# Side-chain edits in a minibinder against a lactose-specific IIa component

The target was the lactose-specific IIa component of the PTS system from Bacillota, and the binder was a 77-residue minibinder.

Target sequence: MTKEDVQMLAFQMISLAGNAMDCFYNSLLEKQQGNQQQSDELFEEGEKNLNECHQIQTNLIQEETRGGELPYSLIMTHAQDHFTNALNWKMMVKLLMNDKT

Starting binder sequence: SLSINEKIDIILDLARERLRALAKKKGFSKEKTEINLEALNELQNAAKLQAKAGESDEYVLRGIGSFLKFFFFKLKQ

Modelled complex:
Amino acid sequence: MTKEDVQMLAFQMISLAGNAMDCFYNSLLEKQQGNQQQSDELFEEGEKNLNECHQIQTNLIQEETRGGELPYSLIMTHAQDHFTNALNWKMMVKLLMNDKT
Amino acid sequence: SLSINEKIDIILDLARERLRALAKKKGFSKEKTEINLEALNELQNAAKLQAKAGESDEYVLRGIGSFLKFFFFKLKQ
């Protein structure tokens, strides 16, 4: 796996995580406006994007486990942080959607 | 109008100028500034690779935007 391959995957992770965060945010807004079906569809779309992002990370871990070396890339470090932030955003949105007080 | 590569270059040039200003304001070490400039250079290369692979301009620009929003949010903490 080349450094350019890692950079391509990192960009894909960034895009997927960003899309997921947008979906979770818009899901919250739709629920607050009473549009429950649209809210549910957006949240599911966010989860699909986040799952795809997670699959890329899992495949990279499996590549290293099989003795493949991954070239170091600063953007991949940022992509992994972006994924973690998207996971935290999902949890925050779920909490806010369930807060009745 | 501008090609996708020209748009990428303009956006990343502005991003690097913003980083240098933030580094001066926050007193970043030379090393911290250089590492973060390098991350922006890698983003620029990755974005151009996506465009070369045939991804739409919208996809490329959204990915850059997502990165920069989070990148600067973390640097301002």
């Amino acid at each position: 796996m080349t450094k350019e391959d890692v950079q391509m995957l990192a960009f894909q992770m960034i895009s997927l995580a960003g899309n997921a965060m947008d979906c979770f945010y818009n899901s919250l807004l739709e629920k607050q406006q009473g549009n429950q079906q649209q809210s549910d569809e957006l949240f599911e779309e966010g989860e699909k994007n986040l799952n795809e992002c997670h699959q890329i990370q899992t495949n990279l871990i499996q590549e290293e486990t099989r003795g493949g070396e991954l070239p170091y890339s600063l953007i991949m470090t940022h992509a992994q942080d972006h994924f973690t932030n998207a996971l935290n955003w999902k949890m925050m949105v779920k909490l806010l959607m369930n807060d009745k007080t | 109008s501008l090609s996708i590569n020209e748009k990428i270059d303009i956006i990343l040039d502005l991003a690097r100028e913003r980083l240098r200003a933030l580094a001066k304001k926050k007193g970043f070490s030379k090393e911290k500034t250089e590492i973060n400039l390098e991350a922006l250079n890698e983003l620029q290369n990755a974005a151009k690779l996506q465009a070369k692979a045939g991804e739409s301009d919208e996809y490329v620009l959204r990915g850059i935007g997502s990165f920069l929003k989070f990148f600067f949010f973390k640097l301002k903490q």

The target site was almost entirely helical. It combined hydrophobic residues (M8, F11, I14, L74 and I75) with polar and charged ones, including K3, Q7, S15, N19, D22 and D81. All structures and binding effects described here were computed, not measured. Each variant was compared with the parent sequence, meaning the best design up to that point.

## L49V

The L49V edit in binder helix 2 was predicted to impair binding and was dropped. Neither the starting design nor the variant could be placed reliably on the target, so contacts could not explain the cost of the shorter side chain.

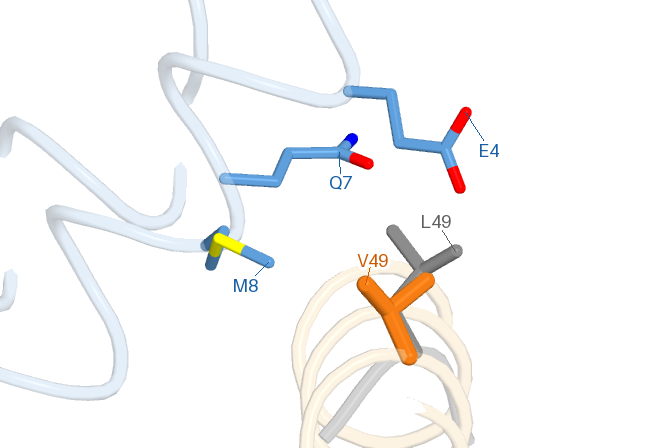
Binder edit L49V near target E4, Q7 and M8, with the old side chain in gray, the new one in orange and target residues in blue. Only one of the repeated predictions is pictured each time, with dashes for its possible hydrogen bonds; only those that persist from model to model count as bonds in the text.

## S66Y

S66Y, in helix 3, gave a far better predicted binder and became the parent sequence. The binder now adopted a well-defined pose, with Y66 lying against target S15, G18, N19 and D22 and hydrogen bonding to N19 and D22. Glycine leaves an open patch on a helix, and the ring probably covered the surface at G18 as serine could not.

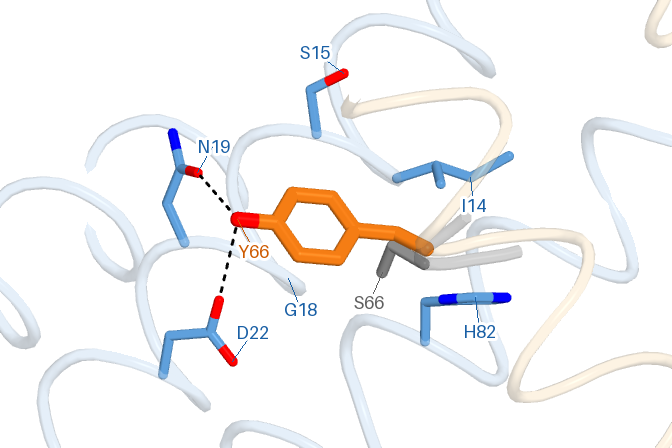
Binder edit S66Y with target I14, S15, G18, N19, D22 and H82.

## L43M, Q50I and F70M

Together, L43M and Q50I in helix 2 and F70M in helix 3 were predicted to improve binding, and all were carried forward. Binder M43 retained leucine's contacts with target F11 and I75. I50 exchanged a hydrogen bond to the target M8 backbone for packing against that residue, while still touching F11. M70 added target D81 to existing contacts with H82 and N85. Better hydrophobic coverage was a plausible cause, but no edit could be credited alone.

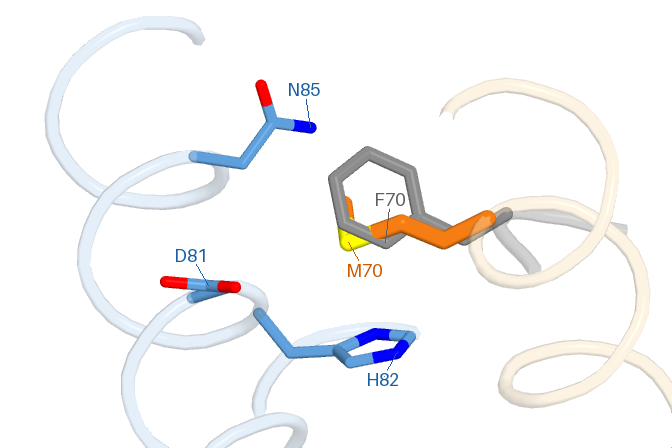
Binder edit F70M with target D81, H82 and N85.

## G63T

G63T, in helix 3, was predicted to impair binding severely. Binder G63 had only grazed target F11, I14 and S15, and the variant had no reliable pose. The glycine probably allowed a close approach between helices that branched threonine obstructed.

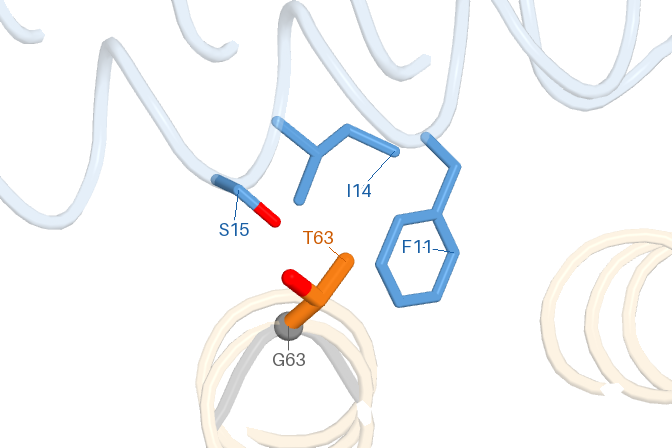
Binder edit G63T, overlaid on the parent pose, with target F11, I14 and S15.

## M43L, I50Q and Y66R

Combining the reversions M43L and I50Q with Y66R produced a poorer predicted binder. Binder L43 touched target F11 but not I75, and Q50 regained its hydrogen bond to the target M8 backbone. R66 formed a salt bridge with target D22 and hydrogen bonds to N19 and the S15 backbone, but packed only against G18. The polar gains apparently did not repay the packing lost across these positions.

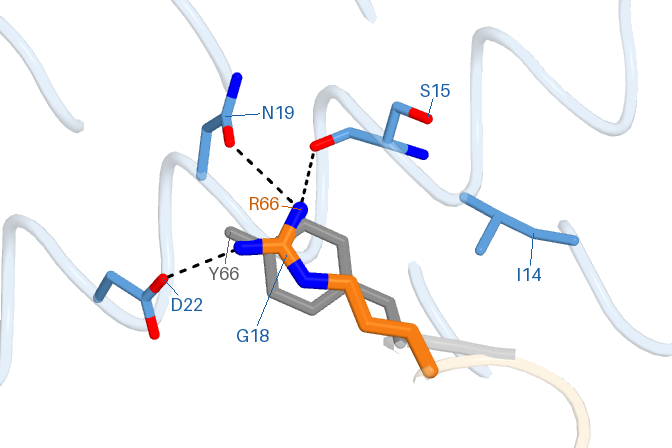
Binder edit Y66R with target I14, S15, G18, N19 and D22.

## E42M, L49Y and F67L

The variant carrying E42M, L49Y and F67L was a much poorer predicted binder and could not be placed with confidence. In the parent sequence, E42 of helix 2 formed a salt bridge with target K3 and hydrogen bonds to S73 and the backbone of L74 and I75, a network methionine could not reproduce. The other edits may also have contributed, since binder L49 had rested on target E4 and M8, and F67 on target I14, I75 and H78.

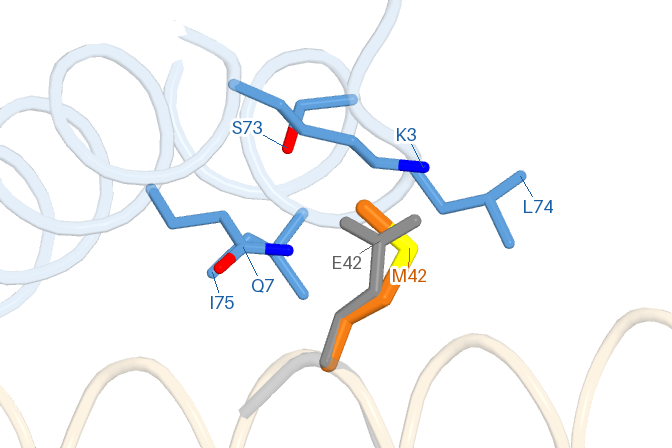
Binder edit E42M, overlaid on the parent pose, with target K3, Q7, S73, L74 and I75.

## N45K, Y66K and M70I

N45K, Y66K and M70I were jointly predicted to impair binding greatly, leaving no dependable pose. They replaced the asparagine that hydrogen bonded to target Q7, the ring over target G18, and the methionine against target D81, H82 and N85. Their individual effects could not be separated.

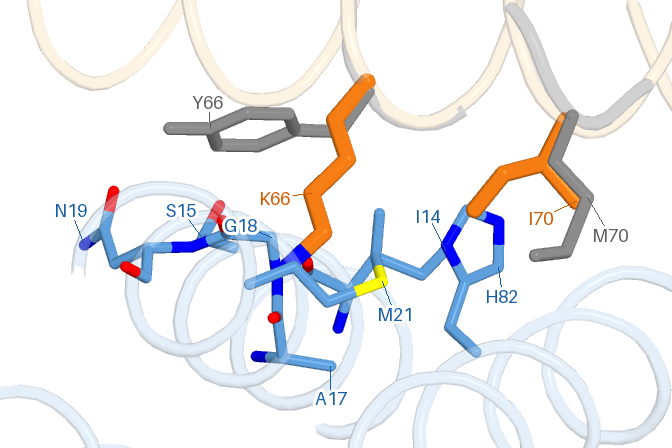
Binder edits Y66K and M70I, overlaid on the parent pose, with target residues including S15, G18, N19 and H82.

## E38F

E38F, in helix 2, yielded a far poorer predicted binder. Both side chains lay against target L74, so the contacts did not explain the loss. A hydrophobic neighbour was evidently not enough to favor an aromatic replacement.

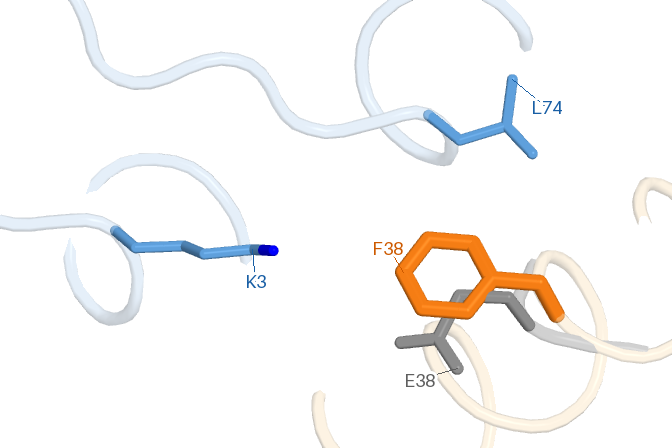
Binder edit E38F with target K3 and L74.

## L49F

L49F was predicted to impair binding. Phenylalanine kept leucine's contacts with target E4 and M8, but the hydrogen bond from binder N45 to target Q7 disappeared. The larger ring may have disturbed this neighbour, one helical turn away.

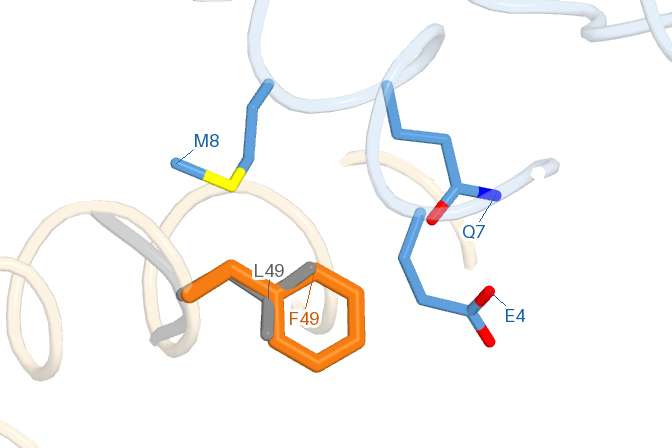
Binder edit L49F with target E4, Q7 and M8.

## E38V, R62H and G63A

With E38V, R62H and G63A, the design became a much poorer predicted binder whose placement was uncertain. Binder R62, in helix 3, had made a hydrogen bond to target N19 and a salt bridge to D22, which the shorter, mostly neutral histidine was unlikely to preserve. Altered packing against target L74 or crowding at binder position 63 could also have been responsible.

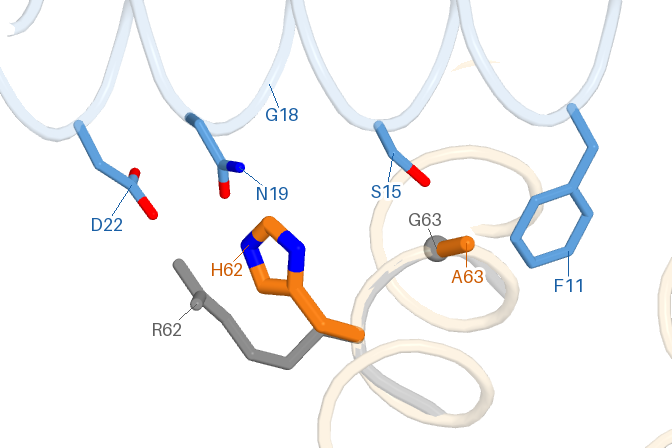
Binder edits R62H and G63A, overlaid on the parent pose, with target F11, S15, G18, N19 and D22.

## A46V

A46V, in helix 2, was predicted to impair binding sharply. Alanine had sat against target Q7 and F11, whereas valine made no consistent contact. The pose shifted, and binder E42 lost its salt bridge to target K3, its packing against L74 and its hydrogen bond to the I75 backbone. The space was probably too tight for valine.

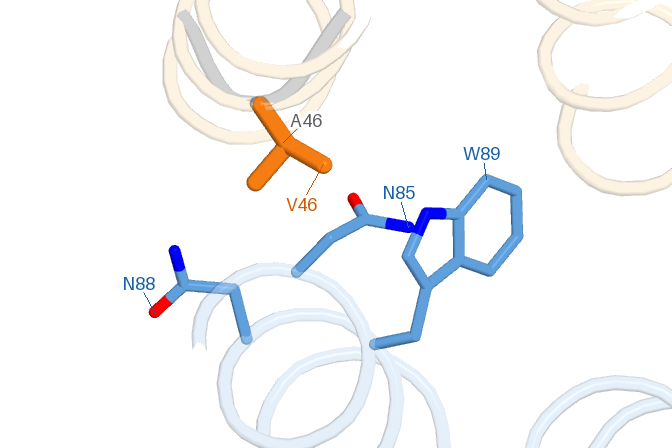
Binder edit A46V, with the parent binder overlaid on the variant's pose, near target N85, N88 and W89.

## Y66I

Y66I made a far poorer predicted binder. Without tyrosine across target S15, G18, N19 and D22, no convincing pose remained. Hydrophobicity alone seemed insufficient, perhaps because a branched side chain could not cover the surface as a flat ring did.

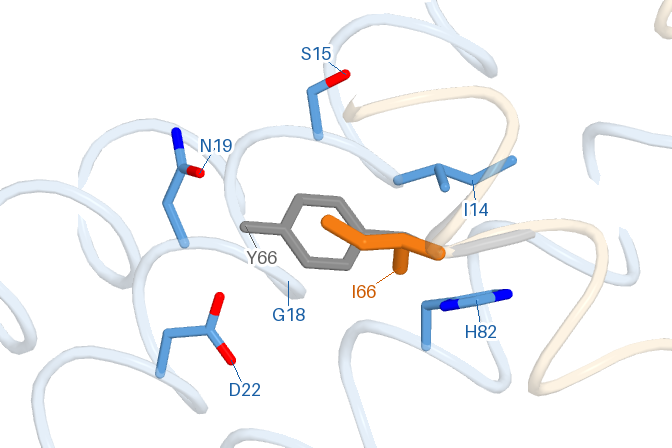
Binder edit Y66I, overlaid on the parent pose, with target residues including S15, G18, N19 and D22.

## A46I, R62W and M70Q

The combination of A46I, R62W and M70Q was predicted to impair binding heavily, and its pose was unresolved. It added bulk beside target Q7 and F11, removed the positive charge facing D22, and placed a polar amide where methionine had met H82. The A46V result suggested that crowding contributed, although this variant did not isolate it.

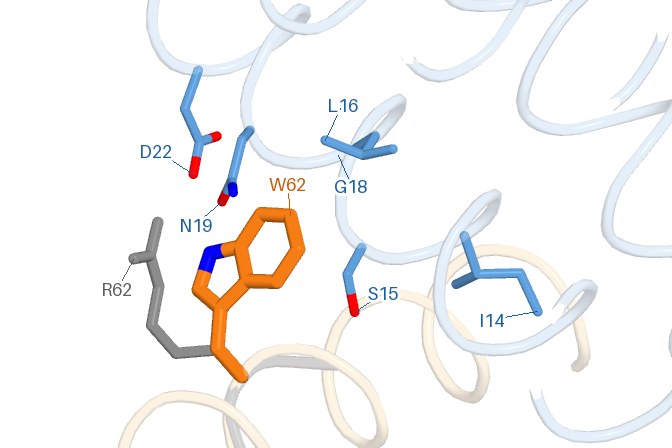
Binder edit R62W, overlaid on the parent pose, with target residues including S15, G18, N19 and D22.

## R62K

R62K left predicted binding essentially unchanged, and the parent sequence kept arginine. Lysine only brushed target N19 and D22, implying that arginine's hydrogen bond and close salt bridge were dispensable when a long, positive side chain remained.

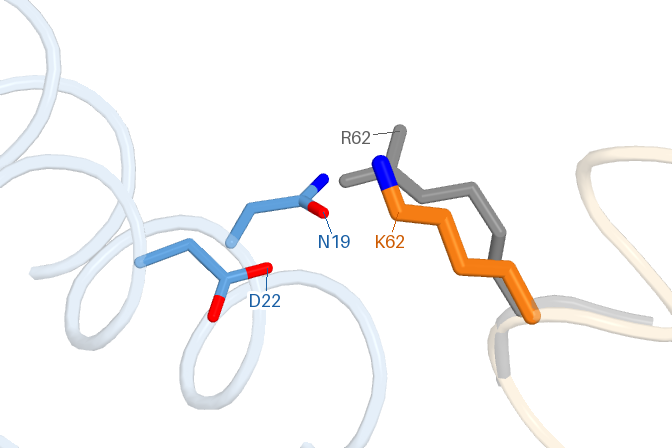
Binder edit R62K with target N19 and D22.

## R18E

R18E, in binder helix 1, was predicted to improve binding and entered the parent sequence. Neither residue touched the target consistently, so contacts did not account for the gain. An indirect effect of the charge reversal was possible.

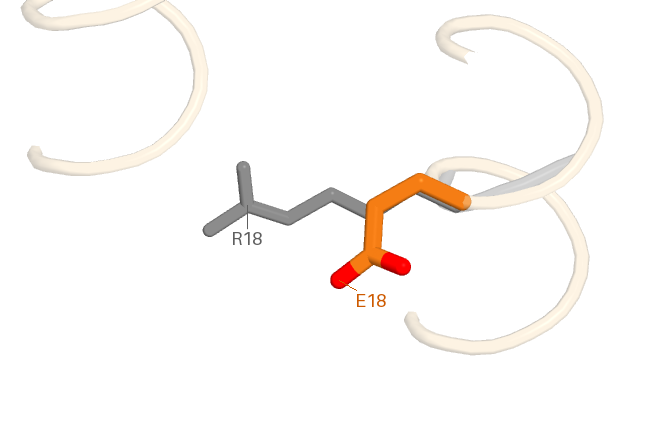
Binder edit R18E, with no target residue close enough to be drawn.

## R62N

The R62N variant was a much poorer predicted binder. Arginine had reached target N19 and D22, but short, neutral asparagine supported no reliable pose. Set beside the tolerated lysine, this suggested a need for positive charge, length or both.

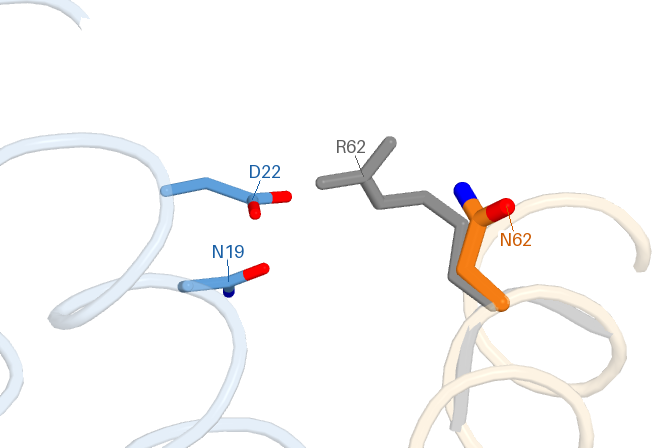
Binder edit R62N, overlaid on the parent pose, with target N19 and D22.

## Y66F

Y66F made no appreciable difference to predicted binding, and tyrosine was retained. Phenylalanine still covered target S15, G18 and N19, but lacked the hydrogen bonds and the D22 contact. The ring therefore appeared to matter more than the hydroxyl.

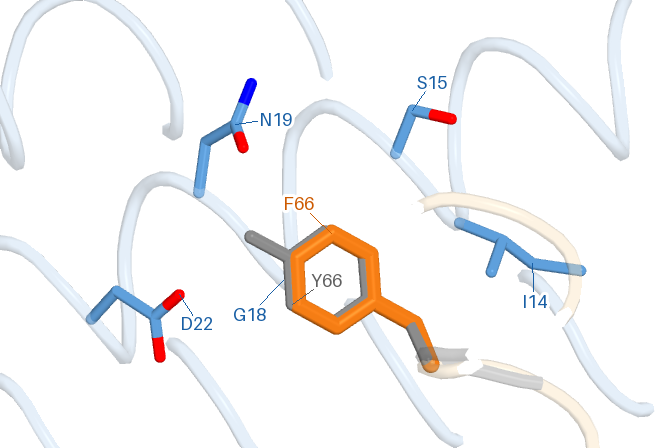
Binder edit Y66F with target I14, S15, G18, N19 and D22.

## The final design and the target's preferences

The best design carried R18E, L43M, Q50I, S66Y and F70M. It was a far better predicted binder than the starting sequence and had a confidently modelled interface.

Final binder sequence: SLSINEKIDIILDLAREELRALAKKKGFSKEKTEINLEALNEMQNAAKLIAKAGESDEYVLRGIGYFLKMFFFKLKQ

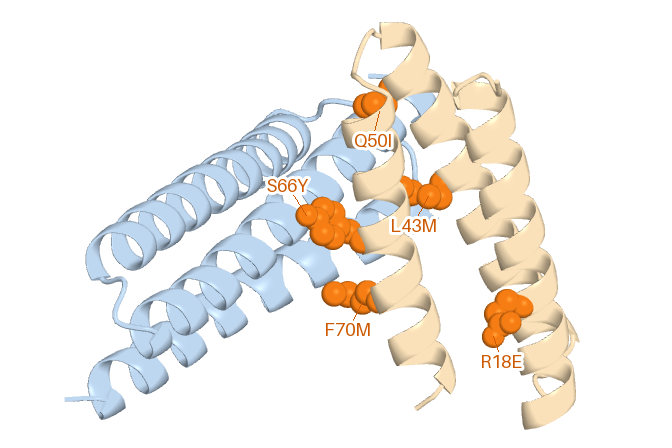
The whole final complex, with the target in pale blue, the binder in pale orange and side chains that differ from the start as orange spheres.

On binder helix 3, the predictions favored an aromatic ring at position 66 over target G18, arginine or lysine at 62 near target D22, and glycine at 63. On helix 2, they favored alanine at 46 against target Q7 and F11, and leucine at 49 against target E4 and M8. Hydrophobic M43, I50 and M70 were favored as a group, and glutamate was preferred to the alternatives tried at binder positions 18 and 38, for reasons the contacts did not reveal.

Other roles rested on modelled contacts and were not tested individually. Binder E42 engaged target K3 and the S73 to I75 segment, N45 hydrogen bonded to target Q7, and K74 paired with target D81. Binder Y59, F67 and F71 supplied aromatic packing against target F11, I14 and H78, respectively.

The predictions argued against added bulk at binder positions 46 and 63, a non-aromatic residue at 66, a short neutral one at 62, phenylalanine at 38, and valine or phenylalanine at 49. Overall, they favored a close fit around target F11, with small residues where the helices met and a flat ring over target G18.